A binder at this site must satisfy several kinds of chemistry at once: a strand with backbone groups open to hydrogen bonding, a pair of acidic helix residues, and hydrophobic patches nearby. The target is a RelE/ParE family toxin from a type II toxin-antitoxin system of Pseudonocardiales, and the binder is a nanobody.

Target sequence: MYRVVTYPEASDQIDELPPHLLGDYARALDVLAAAPWDGPPHNANNPDAEVRRWLFGPLGVGQVLYLVLEREREVHVLRVVWLELPDD

Starting nanobody: QVQLVESGGGLVQAGGSLRLSCAASGRTFSLLDFGWFRQAPGKEREIVGAIFANDGSTYYADSVRGRVTISRDYAQNTVYLQMNSLKPEDTAVYYCAAHYNLAVAEVSKAEGWKYWGQGTQVTVSS

The two are predicted to dock like this:
Amino acid sequence: MYRVVTYPEASDQIDELPPHLLGDYARALDVLAAAPWDGPPHNANNPDAEVRRWLFGPLGVGQVLYLVLEREREVHVLRVVWLELPDD
Amino acid sequence: QVQLVESGGGLVQAGGSLRLSCAASGRTFSLLDFGWFRQAPGKEREIVGAIFANDGSTYYADSVRGRVTISRDYAQNTVYLQMNSLKPEDTAVYYCAAHYNLAVAEVSKAEGWKYWGQGTQVTVSS
Repeated sequence: MYRVVTYPEASDQIDELPPHLLGDYARALDVLAAAPWDGPPHNANNPDAEVRRWLFGPLGVGQVLYLVLEREREVHVLRVVWLELPDD
Repeated sequence: QVQLVESGGGLVQAGGSLRLSCAASGRTFSLLDFGWFRQAPGKEREIVGAIFANDGSTYYADSVRGRVTISRDYAQNTVYLQMNSLKPEDTAVYYCAAHYNLAVAEVSKAEGWKYWGQGTQVTVSS
């Protein structure tokens, strides 16, 4: 299992997560703690890169940008962003 | 924003027990690490212990090890510090702190924690 560490910018973003995305975010963290290399790379031209993305929430509106530190067995959450979809 | 309110402090005789509570407001309780700190008169704020969001594991400072327990109640969004076998040197203002997934190296450092309560006084008389 990997330990999750959340950076200051991501902490500020988590404070503002819409309530309907919180459960999906918590589940995303569980997946990243178990299998962080399953997320696609941030740069598709470098599929082995340690910086990766994980989509969460309905229609994939949320995204976790994270760094895998394999030697330390850590996942560093760099940013959490989401789209505000109109209505429904 | 996360807001923390401590309660349960008071006067207790040495050898007694006390349970402190930290009520967290906001929507992100399950995502937070929580720590208990204390500050005695004339001393710097020091860690008492922590409970981690990642796996629910706990950390305790050597000065209180074996005498305190930290637990969480997800239904009440509350963290507890159970203190037993209290000593006069446990007299301090006790603070609840919180942070999203804190780095291990920052656990014992007060400046590593983002959110803080106002504190509750614990006085242990001999």

All structures and effects on binding here are computed predictions, not measurements. Numbering is sequential along each chain, with no antibody scheme, and residues belong to the binder unless marked as the target's.

Initially, the CDR1 loop lies against the helical surface, CDR2 meets the strand, and CDR3 spans the strand and the acidic helix. Each mutant is made from, and compared with, the best design so far, called the incumbent.

Problem: Does H99Y with N101M weaken or strengthen association with the target?

Solution: It is predicted to weaken it greatly. In CDR3, H99 only grazes target T6 and S11, while N101 rests against target V4 and V5 and hydrogen bonds to target T6 through both backbone and side chain. The mutant cannot be placed reliably, and neither mutation can be blamed alone.

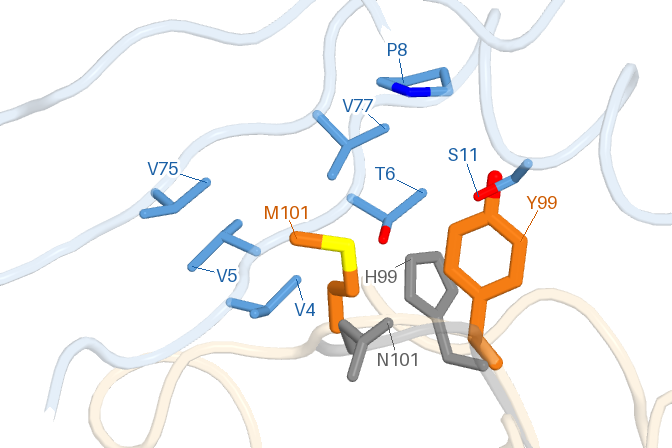
H99Y and N101M are laid onto the earlier pose near target V4, V5, T6 and S11, with old side chains gray, new ones orange and target residues blue. Throughout, dashed lines are the polar contacts of just the one model drawn; the text goes by what most predictions agree on, which may be fewer bonds.

Problem: How does V104L change affinity for the target?

Solution: It probably raises it, as modelled, and this mutant becomes the incumbent. Both CDR3 side chains lie against target R3. The longer leucine may fit the hydrocarbon stem of that arginine better.

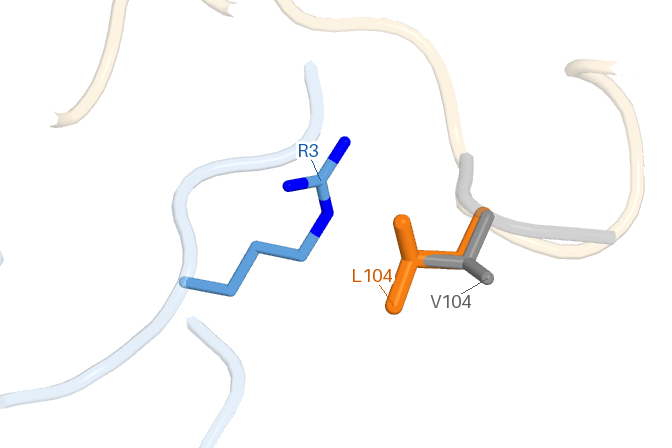
V104L is shown beside target R3.

Problem: For binding, is N54Q an upgrade or a downgrade?

Solution: A predicted upgrade, and it is carried forward. In CDR2, N54 touches target V4 and hydrogen bonds to its backbone. Q54 does the same, but also bonds to the backbone of target Y2 and leans on target R3. An extra methylene seems to let the amide reach more of the strand, although N101 loses its packing against target T6.

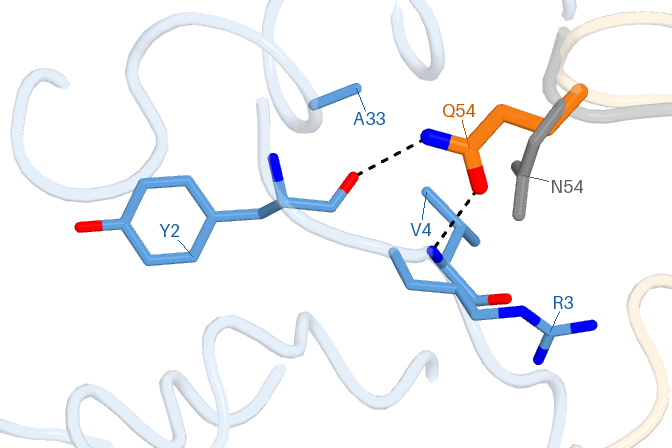
N54Q is shown with target Y2, R3 and V4.

Problem: Is N101Q with L104I a gain or a loss for binding?

Solution: Seemingly a loss, by prediction. Q101 keeps the backbone pairing with target T6 and nestles against it, but loses the side-chain hydrogen bond. I104 still meets target R3, which F52 now touches too. The missing bond is a plausible cause, though the mutations are not separated.

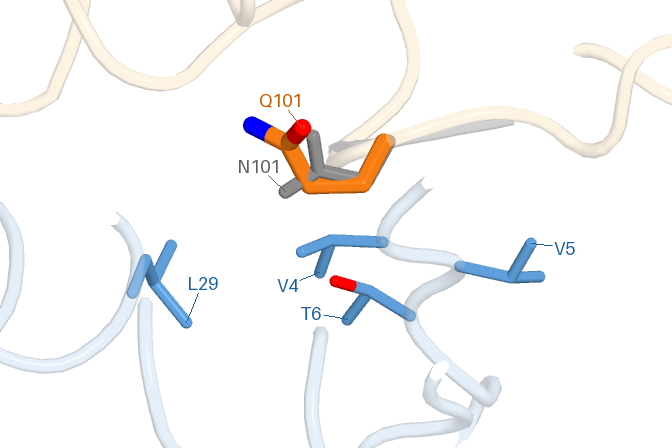
N101Q is shown with target V4, V5 and T6.

Problem: Does Y100F with A103L weaken or strengthen the association?

Solution: It weakens the computed association greatly. In CDR3, Y100 covers target T6, S11, I14 and D15 and hydrogen bonds to that aspartate, while A103 just brushes target R3 and V5. No dependable pose emerges for the mutant. Losing the hydroxyl, crowding the strand with leucine, or both could be responsible.

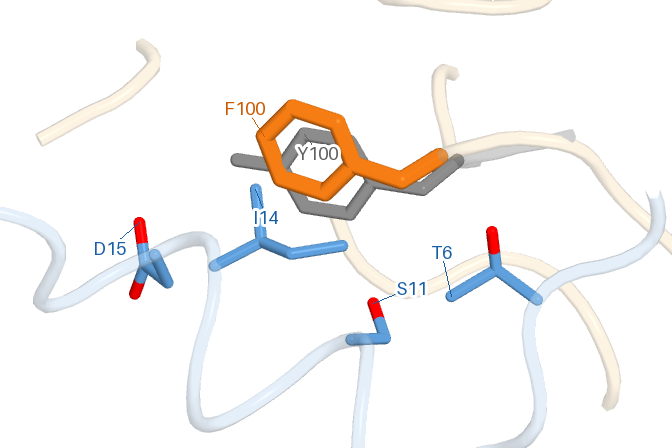
Y100F is shown with target T6, S11, I14 and D15.

Problem: How does L31I change affinity?

Solution: It probably lowers it, according to the prediction. Either CDR1 residue sits against Y25 and A26 on a target helix, so the contacts do not explain the difference. Branching nearer the backbone may suit this patch less well.

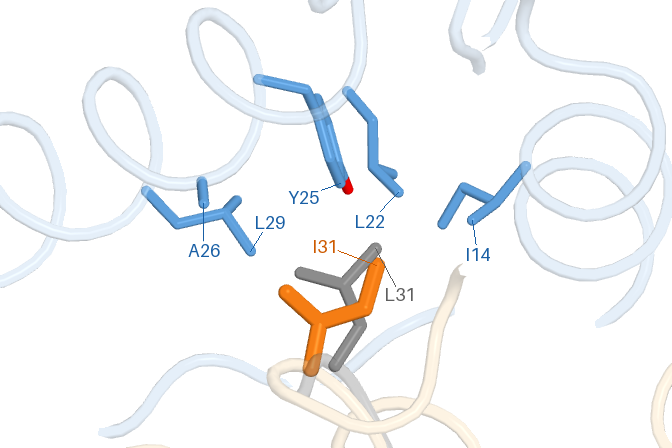
L31I is shown with target L22, Y25, A26 and L29.

Problem: Is L102I an upgrade or a downgrade for binding?

Solution: A computed upgrade, and I102 joins the incumbent. This CDR3 position hydrogen bonds to target R3 through its backbone both before and after, which leaves the gain unexplained. The same leucine-to-isoleucine swap can evidently go either way, depending on its surroundings.

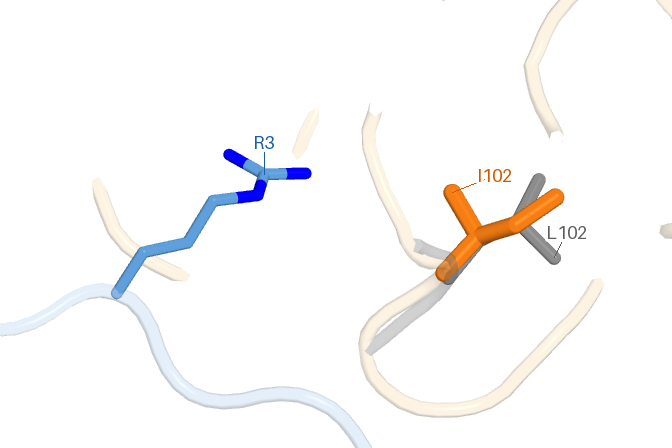
L102I is shown beside target R3.

Problem: Would you call Q54N a gain or a loss for binding?

Solution: A large predicted loss. Q54 bonds to the backbone of target Y2 and V4 and touches target R3 and V4, whereas the restored asparagine now holds no steady contact. This supports the inference that the amide benefits from glutamine's reach.

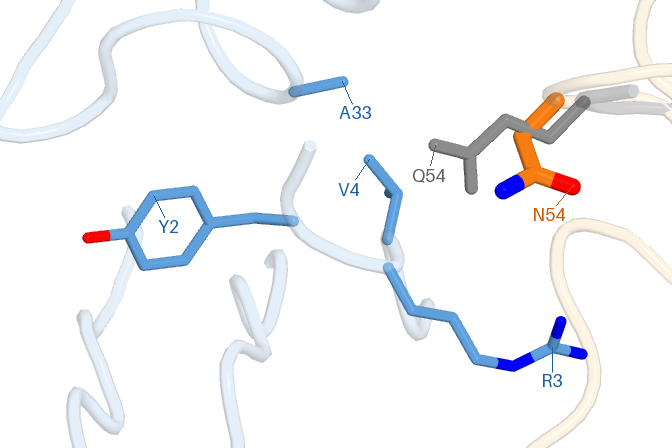
Q54N is shown with target Y2, R3 and V4.

Problem: Does Y115F weaken or strengthen the association?

Solution: It is expected to weaken it. Y115 in CDR3 hydrogen bonds to target D15, which phenylalanine, lacking the hydroxyl, merely touches. Elsewhere, R27 loses its bond to the backbone of target L17 and its contact with target L22, and N101 loses its side-chain bond to target T6. The hydroxyl may help seat the wider interface.

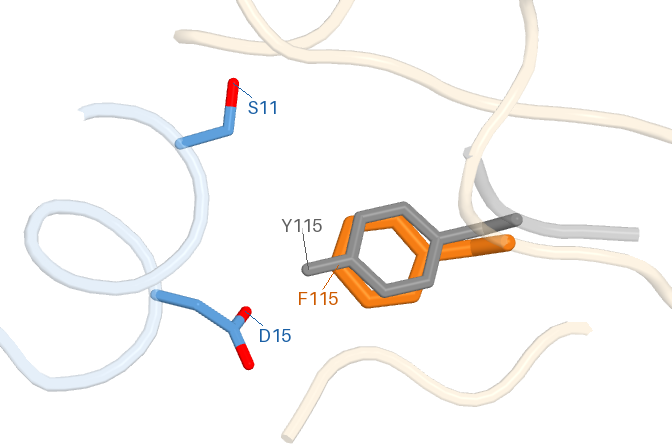
Y115F is shown with target S11 and D15.

Problem: How does Y100G with N101D change affinity?

Solution: It lowers predicted affinity sharply, leaving no trustworthy pose. Glycine removes the ring that spans target T6, S11, I14 and D15, and aspartate puts a charge where a neutral amide bonds to target T6. Either could be costly, and their shares are unknown.

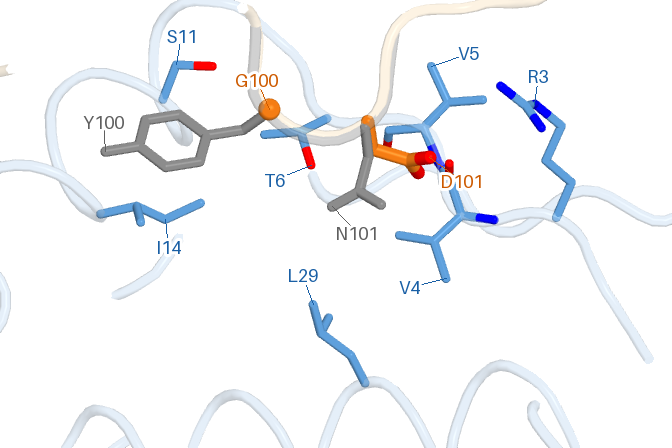
Y100G and N101D are laid onto the earlier pose near target V4, V5, T6, S11 and I14.

Problem: For binding, is Y100K an upgrade or a downgrade?

Solution: A modelled downgrade. Lysine keeps contact with target T6, S11 and I14, adds hydrogen bonding to target S11, and replaces tyrosine's hydrogen bond to target D15 with a salt bridge. However, K114 loses its own bridge to that aspartate. The new charge may simply displace an existing partner while filling the space less well than a ring.

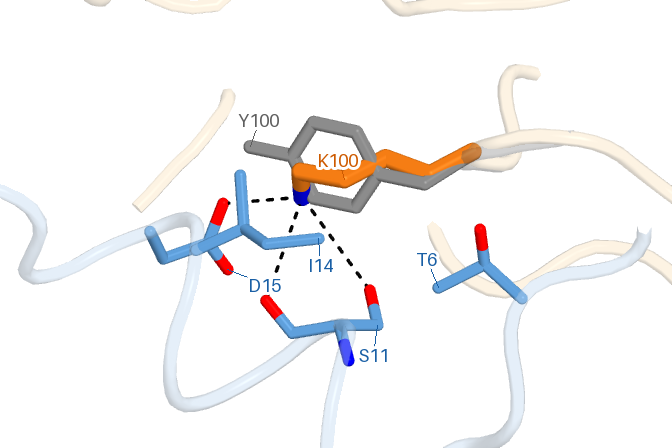
Y100K is shown with target T6, S11, I14 and D15.

Problem: In your view, is R27W a gain or a loss for binding?

Solution: Seemingly a loss, as computed. Tryptophan preserves this CDR1 position's contacts with target P19 and L22, and L31 now reaches the latter too. Arginine's hydrogen bond to the backbone of target L17 disappears, however, and added hydrophobic contact apparently does not repay it.

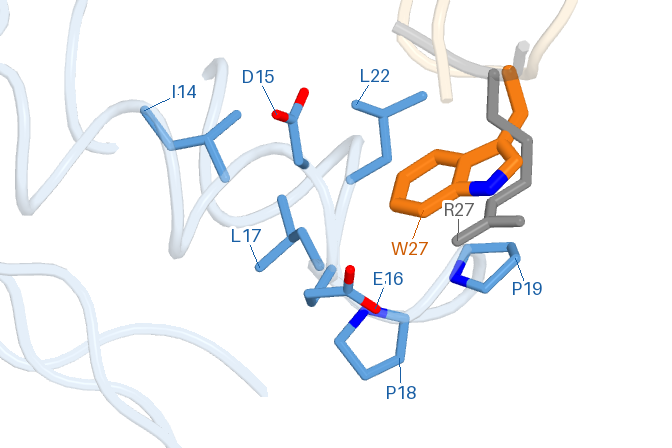
R27W is shown with target L17, P19 and L22.

Problem: Does Y100R weaken or strengthen the association?

Solution: It weakens the predicted association greatly. Arginine touches target T6, S11 and I14 and forms a salt bridge with target D15, but lacks tyrosine's packing against that residue. N101 gains packing against target T6. As with lysine, a flexible cation seems a poor substitute for the ring, though the contacts do not explain the larger penalty.

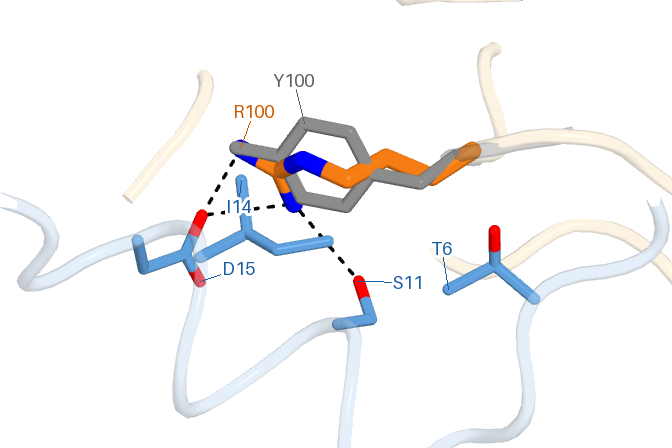
Y100R is shown with target T6, S11, I14 and D15.

Problem: How does A105P with K114R change affinity?

Solution: It probably raises it, as modelled, and both CDR3 mutations enter the incumbent. R114 retains lysine's salt bridges to target D12 and D15 and also presses against target S11 and D12. Position 105 has no lasting target contact either way, although proline could stiffen the loop. The credit cannot be assigned to either alone.

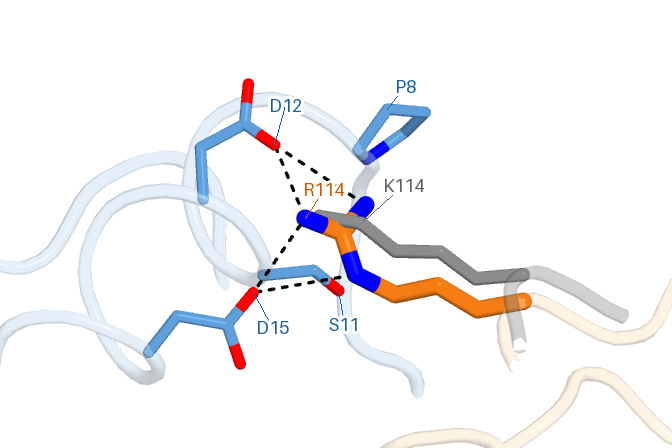
K114R is shown with target S11, D12 and D15.

Problem: Is N101L an upgrade or a downgrade for binding?

Solution: A steep predicted downgrade. Leucine keeps the contacts with target V4 and V5 and the backbone pairing with target T6, to which the Y100 backbone now also bonds. It is close to asparagine in size but cannot make the side-chain bond to target T6, which suggests that the amide matters.

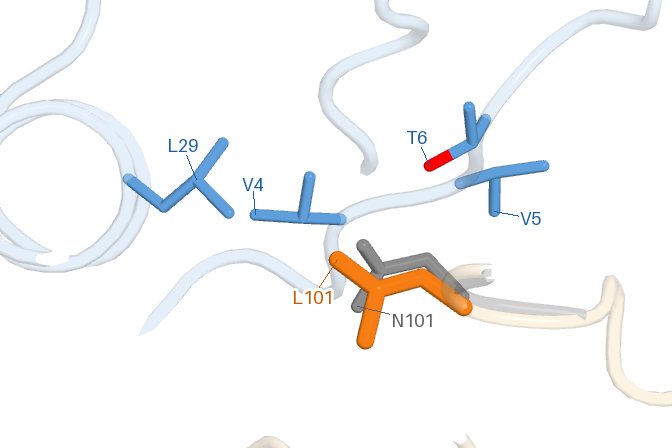
N101L is shown with target V4, V5 and T6.

Problem: Would you judge E106T a gain or a loss for binding?

Solution: Seemingly neither; the prediction is a wash, and the incumbent keeps E106. Neither residue at this CDR3 position steadily engages the target, which may be why removing the charge matters little.

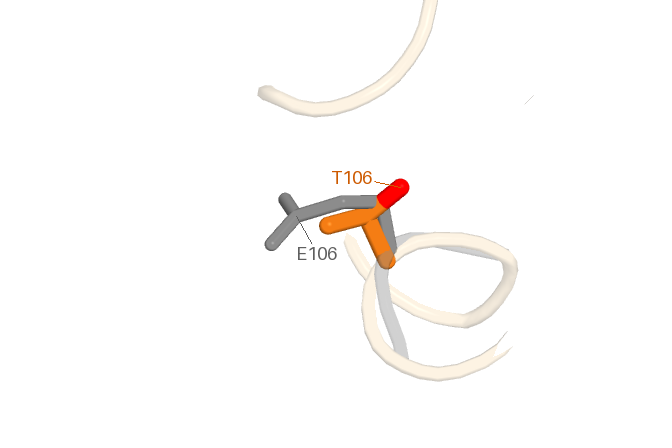
E106T is shown with no target residue close enough to draw.

Problem: Does N101F weaken or strengthen the association?

Solution: It is computed to weaken it greatly. Phenylalanine retains the backbone pairing with target T6, touches target V4 and V5, and extends to target L29. Elsewhere, T28 meets target L22 and the Y100 backbone bonds to target T6. These additions apparently cannot make up for asparagine's side-chain bond to target T6, which is again absent.

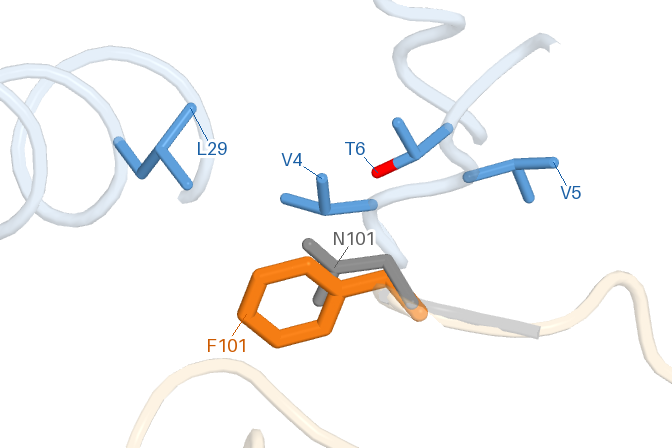
N101F is shown with target V4, V5, T6 and L29.

The best design overall carries N54Q, L102I, V104L, A105P and K114R. It is predicted to bind far better than the starting nanobody, with a confidently modelled interface.

Final sequence: QVQLVESGGGLVQAGGSLRLSCAASGRTFSLLDFGWFRQAPGKEREIVGAIFAQDGSTYYADSVRGRVTISRDYAQNTVYLQMNSLKPEDTAVYYCAAHYNIALPEVSKAEGWRYWGQGTQVTVSS

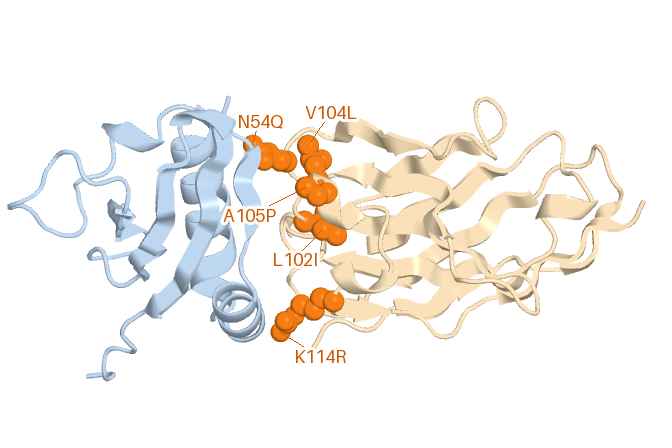
The final complex is shown with the target pale blue, the binder pale orange and side chains that differ from the start as orange spheres.

Along the target's strand, the predictions favor amides of well-matched length: glutamine at 54 for the backbone of target Y2 and V4, and asparagine at 101 for target T6. Beside target R3 they prefer isoleucine at 102 and leucine at 104. At the acidic helix they favor tyrosines at 100 and 115, hydrogen bonded to target D15, and arginine at 114, bridging target D12 and D15, though that arginine is tested only alongside P105. In CDR1 they favor arginine at 27 for the backbone of target L17 and leucine at 31 for target Y25 and A26.

The predictions argue against hydrophobic replacements at 101, cations at 100, a shorter amide at 54, and giving up the hydrogen bonds at 27 or 115. On this target, they tend to reward added contact when the existing hydrogen bonds and salt bridges are preserved.